# A nanobody against a bacterial DNA-binding response regulator

The starting design is a nanobody that sits across a mostly helical surface of its target, a bacterial DNA-binding response regulator. All structures and outcomes here are computational predictions, not experimental measurements.

Target: MGSSRILLVDDDVELCQLLQEYLEGHGLDVSMIHQGEPILDMADLEASYDLICLDIMMPGISGLTLLPAIRAKSNIPVIMVTGRGDDIDRVVGLEMGADDYIAKPCNPRELLARINAVLRRIERPSPVQQNTSPSNNKSPTTSEPSLEVQGLVLFPGRREALLNNEPLQLTGAEFDILVILMQQQGQVVSKAELTEKVLHRELTRYDRSMDVHVSRVRQKLSTLQPEIEWIKTVRGSGYIFVAVKA

Starting design: QLQLVESGGGLVQAGGSLRLSCTASGRAYIMGWFRQGPGKEREFVASIFEFGGYTYYADSVKGRFTISRDNAKNTLYLQMNSLKSEDTAVYYCAKIDPSYITSLSGLLSNADVWGKGTRVTVSS

Backbone model:
Amino acid sequence: MGSSRILLVDDDVELCQLLQEYLEGHGLDVSMIHQGEPILDMADLEASYDLICLDIMMPGISGLTLLPAIRAKSNIPVIMVTGRGDDIDRVVGLEMGADDYIAKPCNPRELLARINAVLRRIERPSPVQQNTSPSNNKSPTTSEPSLEVQGLVLFPGRREALLNNEPLQLTGAEFDILVILMQQQGQVVSKAELTEKVLHRELTRYDRSMDVHVSRVRQKLSTLQPEIEWIKTVRGSGYIFVAVKA
Amino acid sequence: QLQLVESGGGLVQAGGSLRLSCTASGRAYIMGWFRQGPGKEREFVASIFEFGGYTYYADSVKGRFTISRDNAKNTLYLQMNSLKSEDTAVYYCAKIDPSYITSLSGLLSNADVWGKGTRVTVSS
């Protein structure tokens, strides 16, 4: 029963120390690095950490250069720490695969809330009763709950997605979106509902985070199966899972 | 190597409209239009991100120009309305490198792949 392991990547040593003290006081295990290059050398980020808070503005390699490098090898949750007064770095970070963002000056209480929301999503318990063995070597049986439409198969319990038997590499936010939309197939799900259920915060004016995440899911599906339109945008309303020939 | 090919330029009367297209050989996170008028430096016109539909415009074209993209066709568009003689320029499609964009000025300075350009002439 270990604490969740957070990596702060930020060149502001004083901010990192403040955040570490606050977050560890709330039960997290916090490590810090003050430049980005060490991340490139880590072979298995998920063996060491459960979530990364990644600052954009660092000397040497920027967080915006690091994020695609992280995504090439891992879907570990990433919260971008963005600059104040200009929204473009939030946009770039989300476009390149961040799970969410927090703006500087970084409110430690708000950061903790976002970390907990992301971690709760990943470690969300199955609604099925826990009466099976606790073994780490579990082959799914035919009784494991799944969502399945036209070769797209999701296993919510182990957070795995396949399309035509090929792994669909999704971030946590992308996976949750797809689960929610598939569970409500044929019904419009509003941006506000998705934002609340996936990001655990209220949708605010000018917040396009959900648009970015849905668009990224759509692209990943289209790359593997371009002949099916999986998700339609209903302007002014939200999104609908349809799974029809394009 | 990403390849960018512009089309749709031409001669148009002031007050008229024109739509530019740029076909790309692959995907890019950020695409944009730039232009170079006679005797002037190349300047930013508009940019658009791949996923969320975020757009940014130079002040000189806001409200008159609309950038859009069709990701399925890898095609970027610029709808230019209410054209003025000052819009006369060679228009370039570009890929903008996201790695160091932390402000709007980064959109202006980080274009790294360019098309050959398409000429727009606005007659008075």

Numbering runs sequentially along each chain, with no antibody scheme. Binder Phe49 lies against target Ile88, Val91, Val92 and Glu95, and the next three binder residues make backbone hydrogen bonds to that glutamate. The binder's long third loop reaches target Met57, Ser62 and Ile88.

Each variant is built on and compared with the working design, the best one so far.

## Around target Glu95 and Met96

Q: What does the binder mutation G52E do?

A: It is strongly disfavored by the calculation. Binder Gly52 makes backbone hydrogen bonds to target Glu95 and Arg208, whereas the variant cannot be placed reliably. A glutamate probably crowds this spot and brings like charges together.

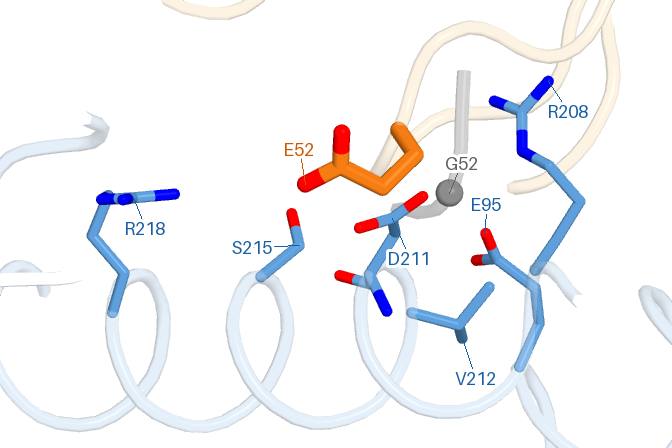
G52E near target Glu95 and Arg208, with the old side chain gray, the new one orange and target residues blue. Throughout, dashed lines are the polar contacts of just the one model drawn; the text counts only contacts that most of the models share.

Q: How do F51Y, P98L and S99R fare together?

A: They are predicted to destabilize the complex greatly. Binder Phe51 nestles among target Glu95, Val212, Ser215, Arg216 and Gln219, while binder Pro98 meets target Met96 and binder Ser99 hydrogen-bonds to target Ser62. No dependable arrangement emerges afterward, and no single mutation can be blamed.

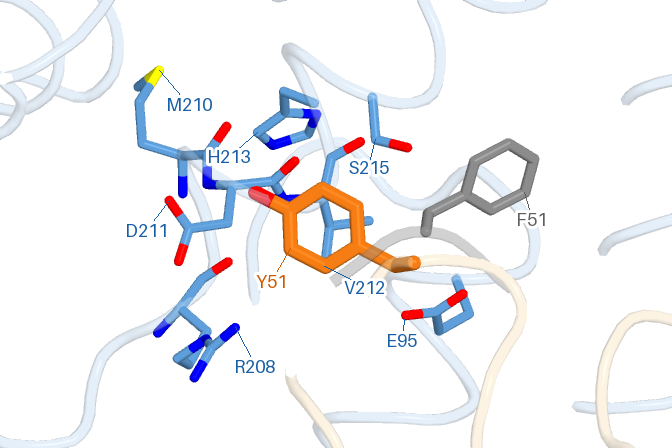
F51Y laid onto the earlier pose, near target Glu95, Val212 and Ser215.

## From target Ile88 to Gln219

Q: What follows from I101L?

A: The calculation favors it, and it joins the working design. Binder Leu101 rests against target Ile88 and Val92 just as isoleucine does, while binder Leu104 gains contact with target Asp86 and Ile88. Moving the side chain's branch point may let the loop settle more closely.

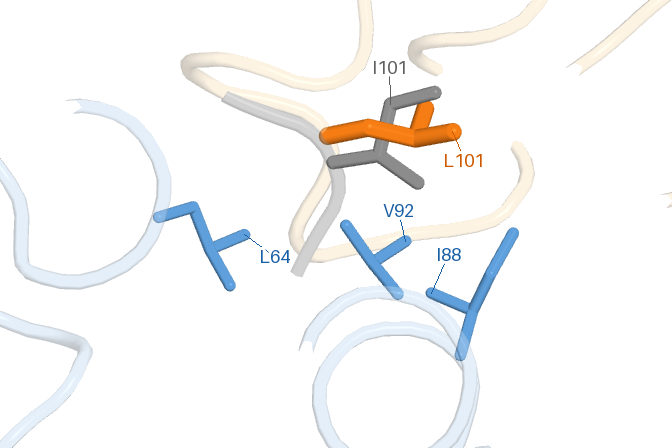
I101L beside target Leu64, Ile88 and Val92.

Q: What about R27Y, F49V and F51R?

A: This variant is heavily disfavored by the calculation, and its position on the target is uncertain. It replaces binder Arg27, which hydrogen-bonds to target Gln219, and both rings flanking target Glu95. Lost nonpolar packing is a plausible cause, though the three effects cannot be separated.

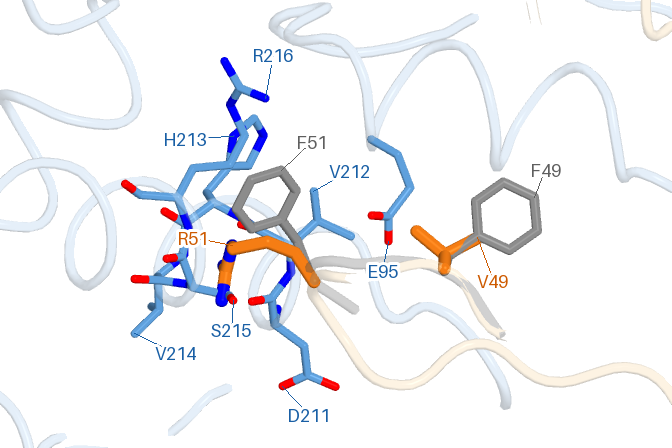
F51R and F49V laid onto the earlier pose, near target Glu95, Val212 and Arg216.

Q: How does R27S compare?

A: Predicted stability is essentially unchanged, and the working design keeps Arg27. Serine gives up the hydrogen bond and packing with target Gln219 and finds no lasting partner, suggesting that this contact contributes little.

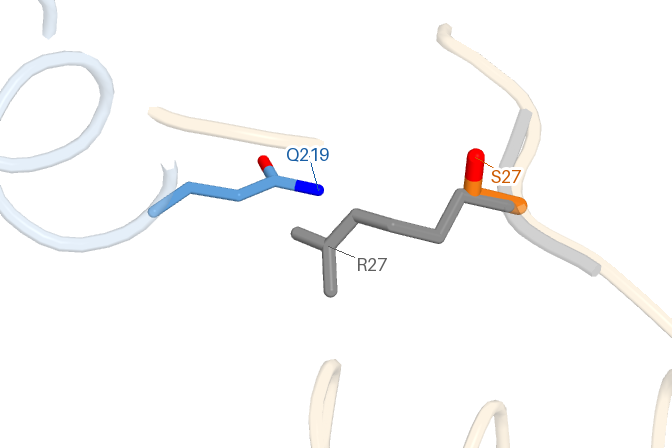
R27S beside target Gln219.

## The long loop near target Met57 and Ser62

Q: What happens with T102S?

A: A large destabilization is predicted. Binder Thr102 leans on target Met57, and the serine variant has no trustworthy placement. Serine keeps the hydroxyl but lacks the methyl group, which may supply packing or steady the loop.

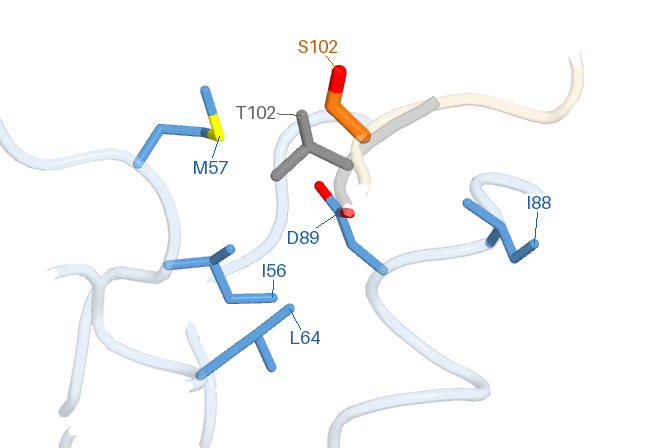
T102S among target Ile56, Met57 and Asp89.

Q: How does the combination of I30V, P98L and S103G do?

A: The calculation strongly disfavors it and leaves its contacts unresolved. Beforehand, binder Ile30 only grazes target Val92, binder Ser103 brushes target Asp86 and Ile88, and binder Pro98 lies against target Met96. Removing proline while adding glycine could loosen the loop.

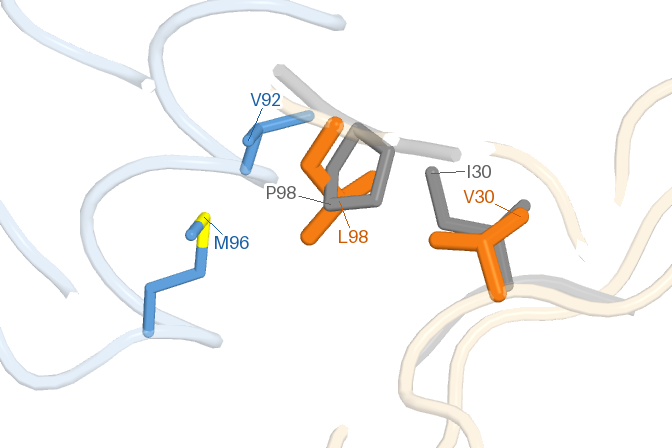
P98L and I30V near target Val92 and Met96.

Q: What comes of I30V, S99R and Y100G?

A: They are predicted to stabilize the complex greatly, and all three enter the working design. Binder Ser99's backbone hydrogen bonds, at this stage to target Ser62 and Thr65, give way to an arginine lying along target Leu64, Thr65 and Pro68. Binder Gly100 only skims target Ser62 and Leu64, where tyrosine rested on the serine. Binder Val30 makes no steady contact, and binder Tyr56 gains a hydrogen bond to target Asp87.

Arginine's long hydrocarbon stem may suit this patch, with glycine giving it room, but no mutation is isolated. I30V and S99R each also appear in a disfavored variant containing P98L, so their company seems to matter.

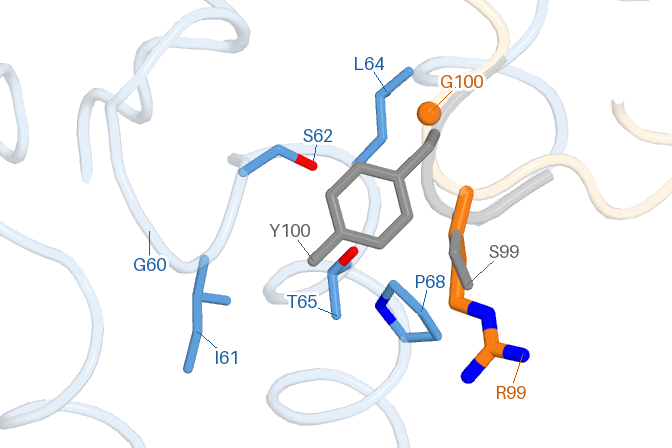
S99R and Y100G beside target Ser62, Leu64, Thr65 and Pro68.

## The face around target Asp86, Ile88 and Val92

Q: What is the effect of E50M, L104F and L107I?

A: The set is strongly disfavored by the calculation. Binder Met50 preserves the backbone hydrogen bond to target Glu95. Binder Phe104 still touches target Ile88 but loses leucine's packing and backbone bond with target Asp86, and binder residue 107 comes away from target Ile88.

Binder Tyr56 also loses target Asp87 and Ile88, and binder Tyr54 loses target Val212. New contacts from binder Pro98 to target Val92 and binder Arg99 to target Met96 apparently do not compensate.

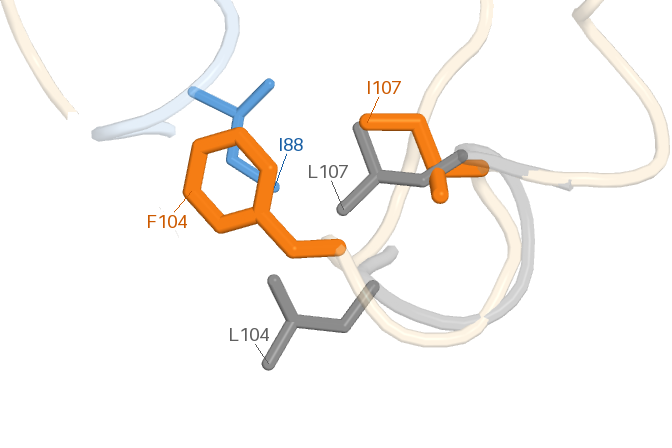
L104F and L107I near target Ile88, with the old binder laid onto the new pose.

Q: What does T102Y do?

A: It is predicted to destabilize the complex severely. Threonine fits against target Met57, but with tyrosine no clear binding arrangement is found. The ring is probably too large for this space.

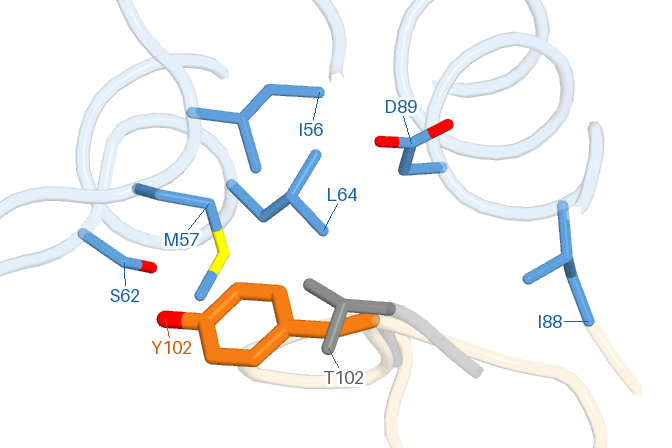
T102Y laid onto the earlier pose, among target Met57, Leu64 and Ile88.

Q: How does L101N fare?

A: The calculation disfavors it by a wide margin and cannot place the binder with confidence. Binder Leu101 covers target Ile88 and Val92. Asparagine is similar in size, but its polar amide is likely a poor partner for these hydrocarbon side chains.

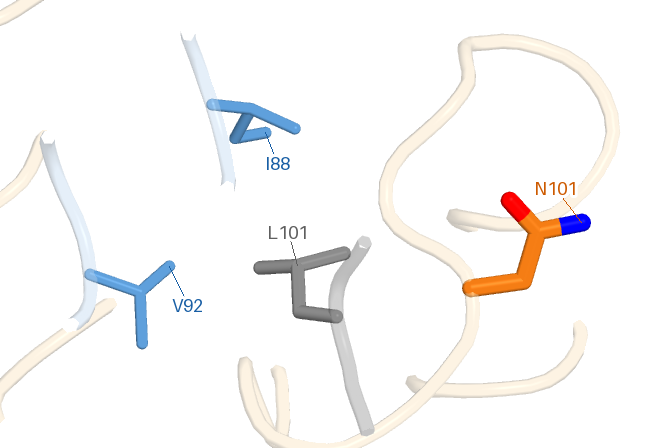
L101N laid onto the earlier pose, beside target Ile88 and Val92.

Q: What about Y29M, Y56V and S103V together?

A: A much less stable complex is predicted, with no reliable geometry. Binder Tyr29 lies on target Glu95 and Met96, and binder Tyr56 engages target Asp87 and Ile88, whereas binder Ser103 makes only glancing contact. Losing two rings may explain the result, although neither is tested alone.

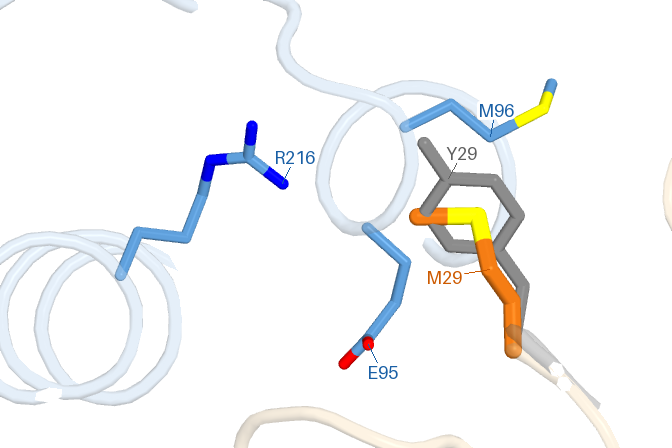
Y29M laid onto the earlier pose, near target Glu95, Met96 and Arg216.

Q: What follows from T102V?

A: It is strongly disfavored by the calculation. Valine loses threonine's contact with target Met57 and just brushes target Asp86, while binder Leu104 loses its bond and packing with that aspartate. Because valine nearly matches threonine's shape, the hydroxyl seems to matter too, though the contacts reveal no partner for it.

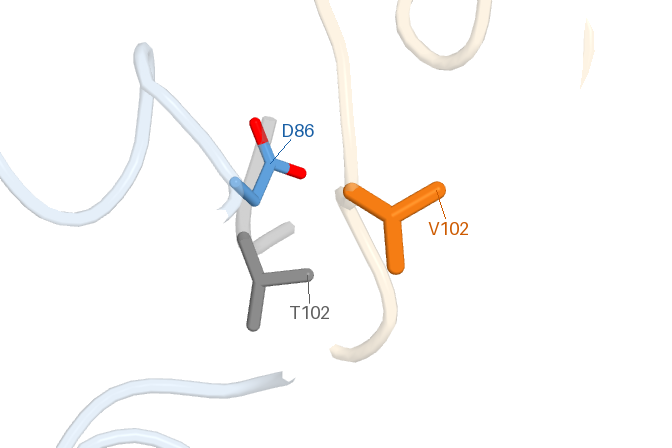
T102V near target Asp86, with the old binder laid onto the new pose.

Q: How does L101F compare?

A: The prediction is a large destabilization. Leucine's fit against target Ile88 and Val92 gives way to an uncertain placement. Phenylalanine is also nonpolar, so its bulk or flat shape is the likely problem.

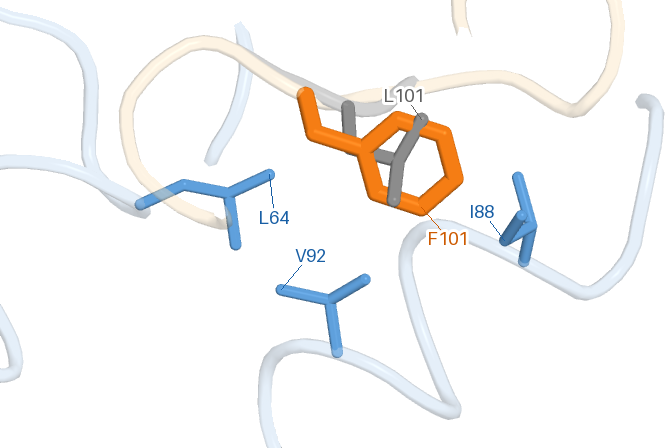
L101F laid onto the earlier pose, beside target Leu64, Ile88 and Val92.

## The flanks at target Arg208 and Leu64

Q: What happens with Y54L, R99N and G100L?

A: The calculation heavily disfavors them and yields no convincing pose. Binder Tyr54 contacts target Val91, Arg208 and Val212 and hydrogen-bonds to that arginine's backbone, which a leucine side chain cannot do. Shortening binder Arg99 may also uncover target Leu64, Thr65 and Pro68, and replacing binder Gly100 may restrict the loop. Each mutation's share is unknown.

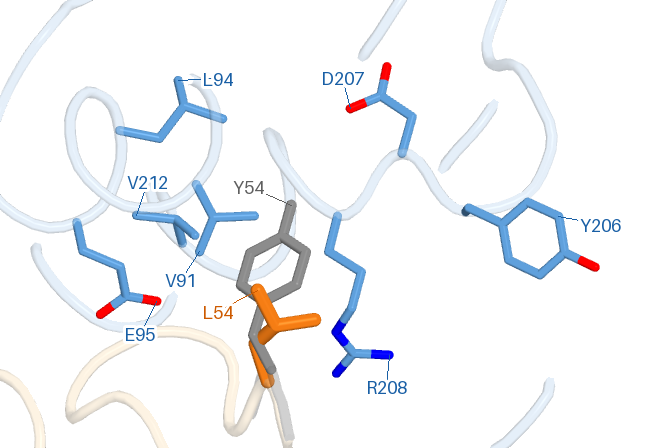
Y54L laid onto the earlier pose, near target Val91, Arg208 and Val212.

Q: What does G100R do?

A: It is predicted to destabilize the complex sharply. Binder Gly100 scarcely meets target Ser62 and Leu64, and the variant's position is unresolved, so contacts do not explain this. Beside binder Arg99, a second arginine might add repulsion or cost needed flexibility.

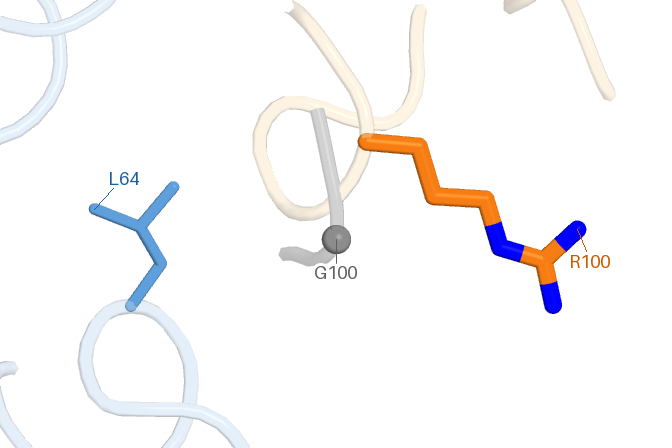
G100R beside target Leu64.

## The whole interface

The best design carries I30V, S99R, Y100G and I101L. The calculation strongly favors it over the start, with moderate confidence in the predicted interface.

Final design: QLQLVESGGGLVQAGGSLRLSCTASGRAYVMGWFRQGPGKEREFVASIFEFGGYTYYADSVKGRFTISRDNAKNTLYLQMNSLKSEDTAVYYCAKIDPRGLTSLSGLLSNADVWGKGTRVTVSS

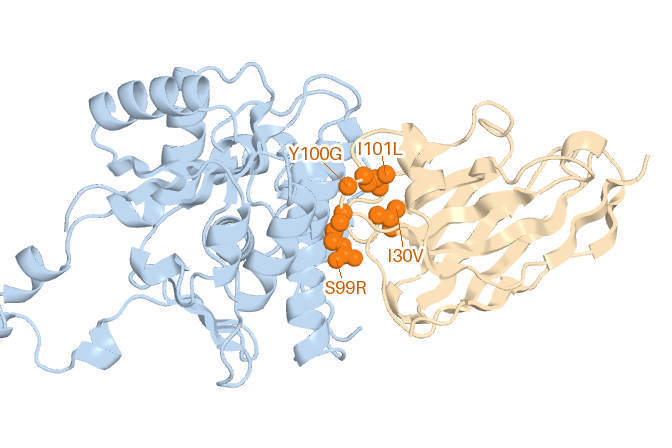
The final complex, with the target pale blue, the binder pale orange and side chains that differ from the start as orange spheres.

The predictions favor a binder that covers target Ile88, Val91 and Val92 with nonpolar side chains and offers target Glu95 backbone hydrogen bonds from binder positions 50 to 52, with glycine at 52. Aromatic residues at binder positions 29, 49, 51, 54 and 56 carry much of the modelled packing, though they are changed only in combinations.

In the binder's long loop, the predictions favor leucine at 101, threonine at 102 and, on evidence from grouped mutations, Pro98, Arg99, Gly100, Leu104 and Leu107. Binder position 27 tolerates serine. The calculation argues against glutamate at 52, arginine at 100, a polar or aromatic side chain at 101, and even close relatives of threonine at 102.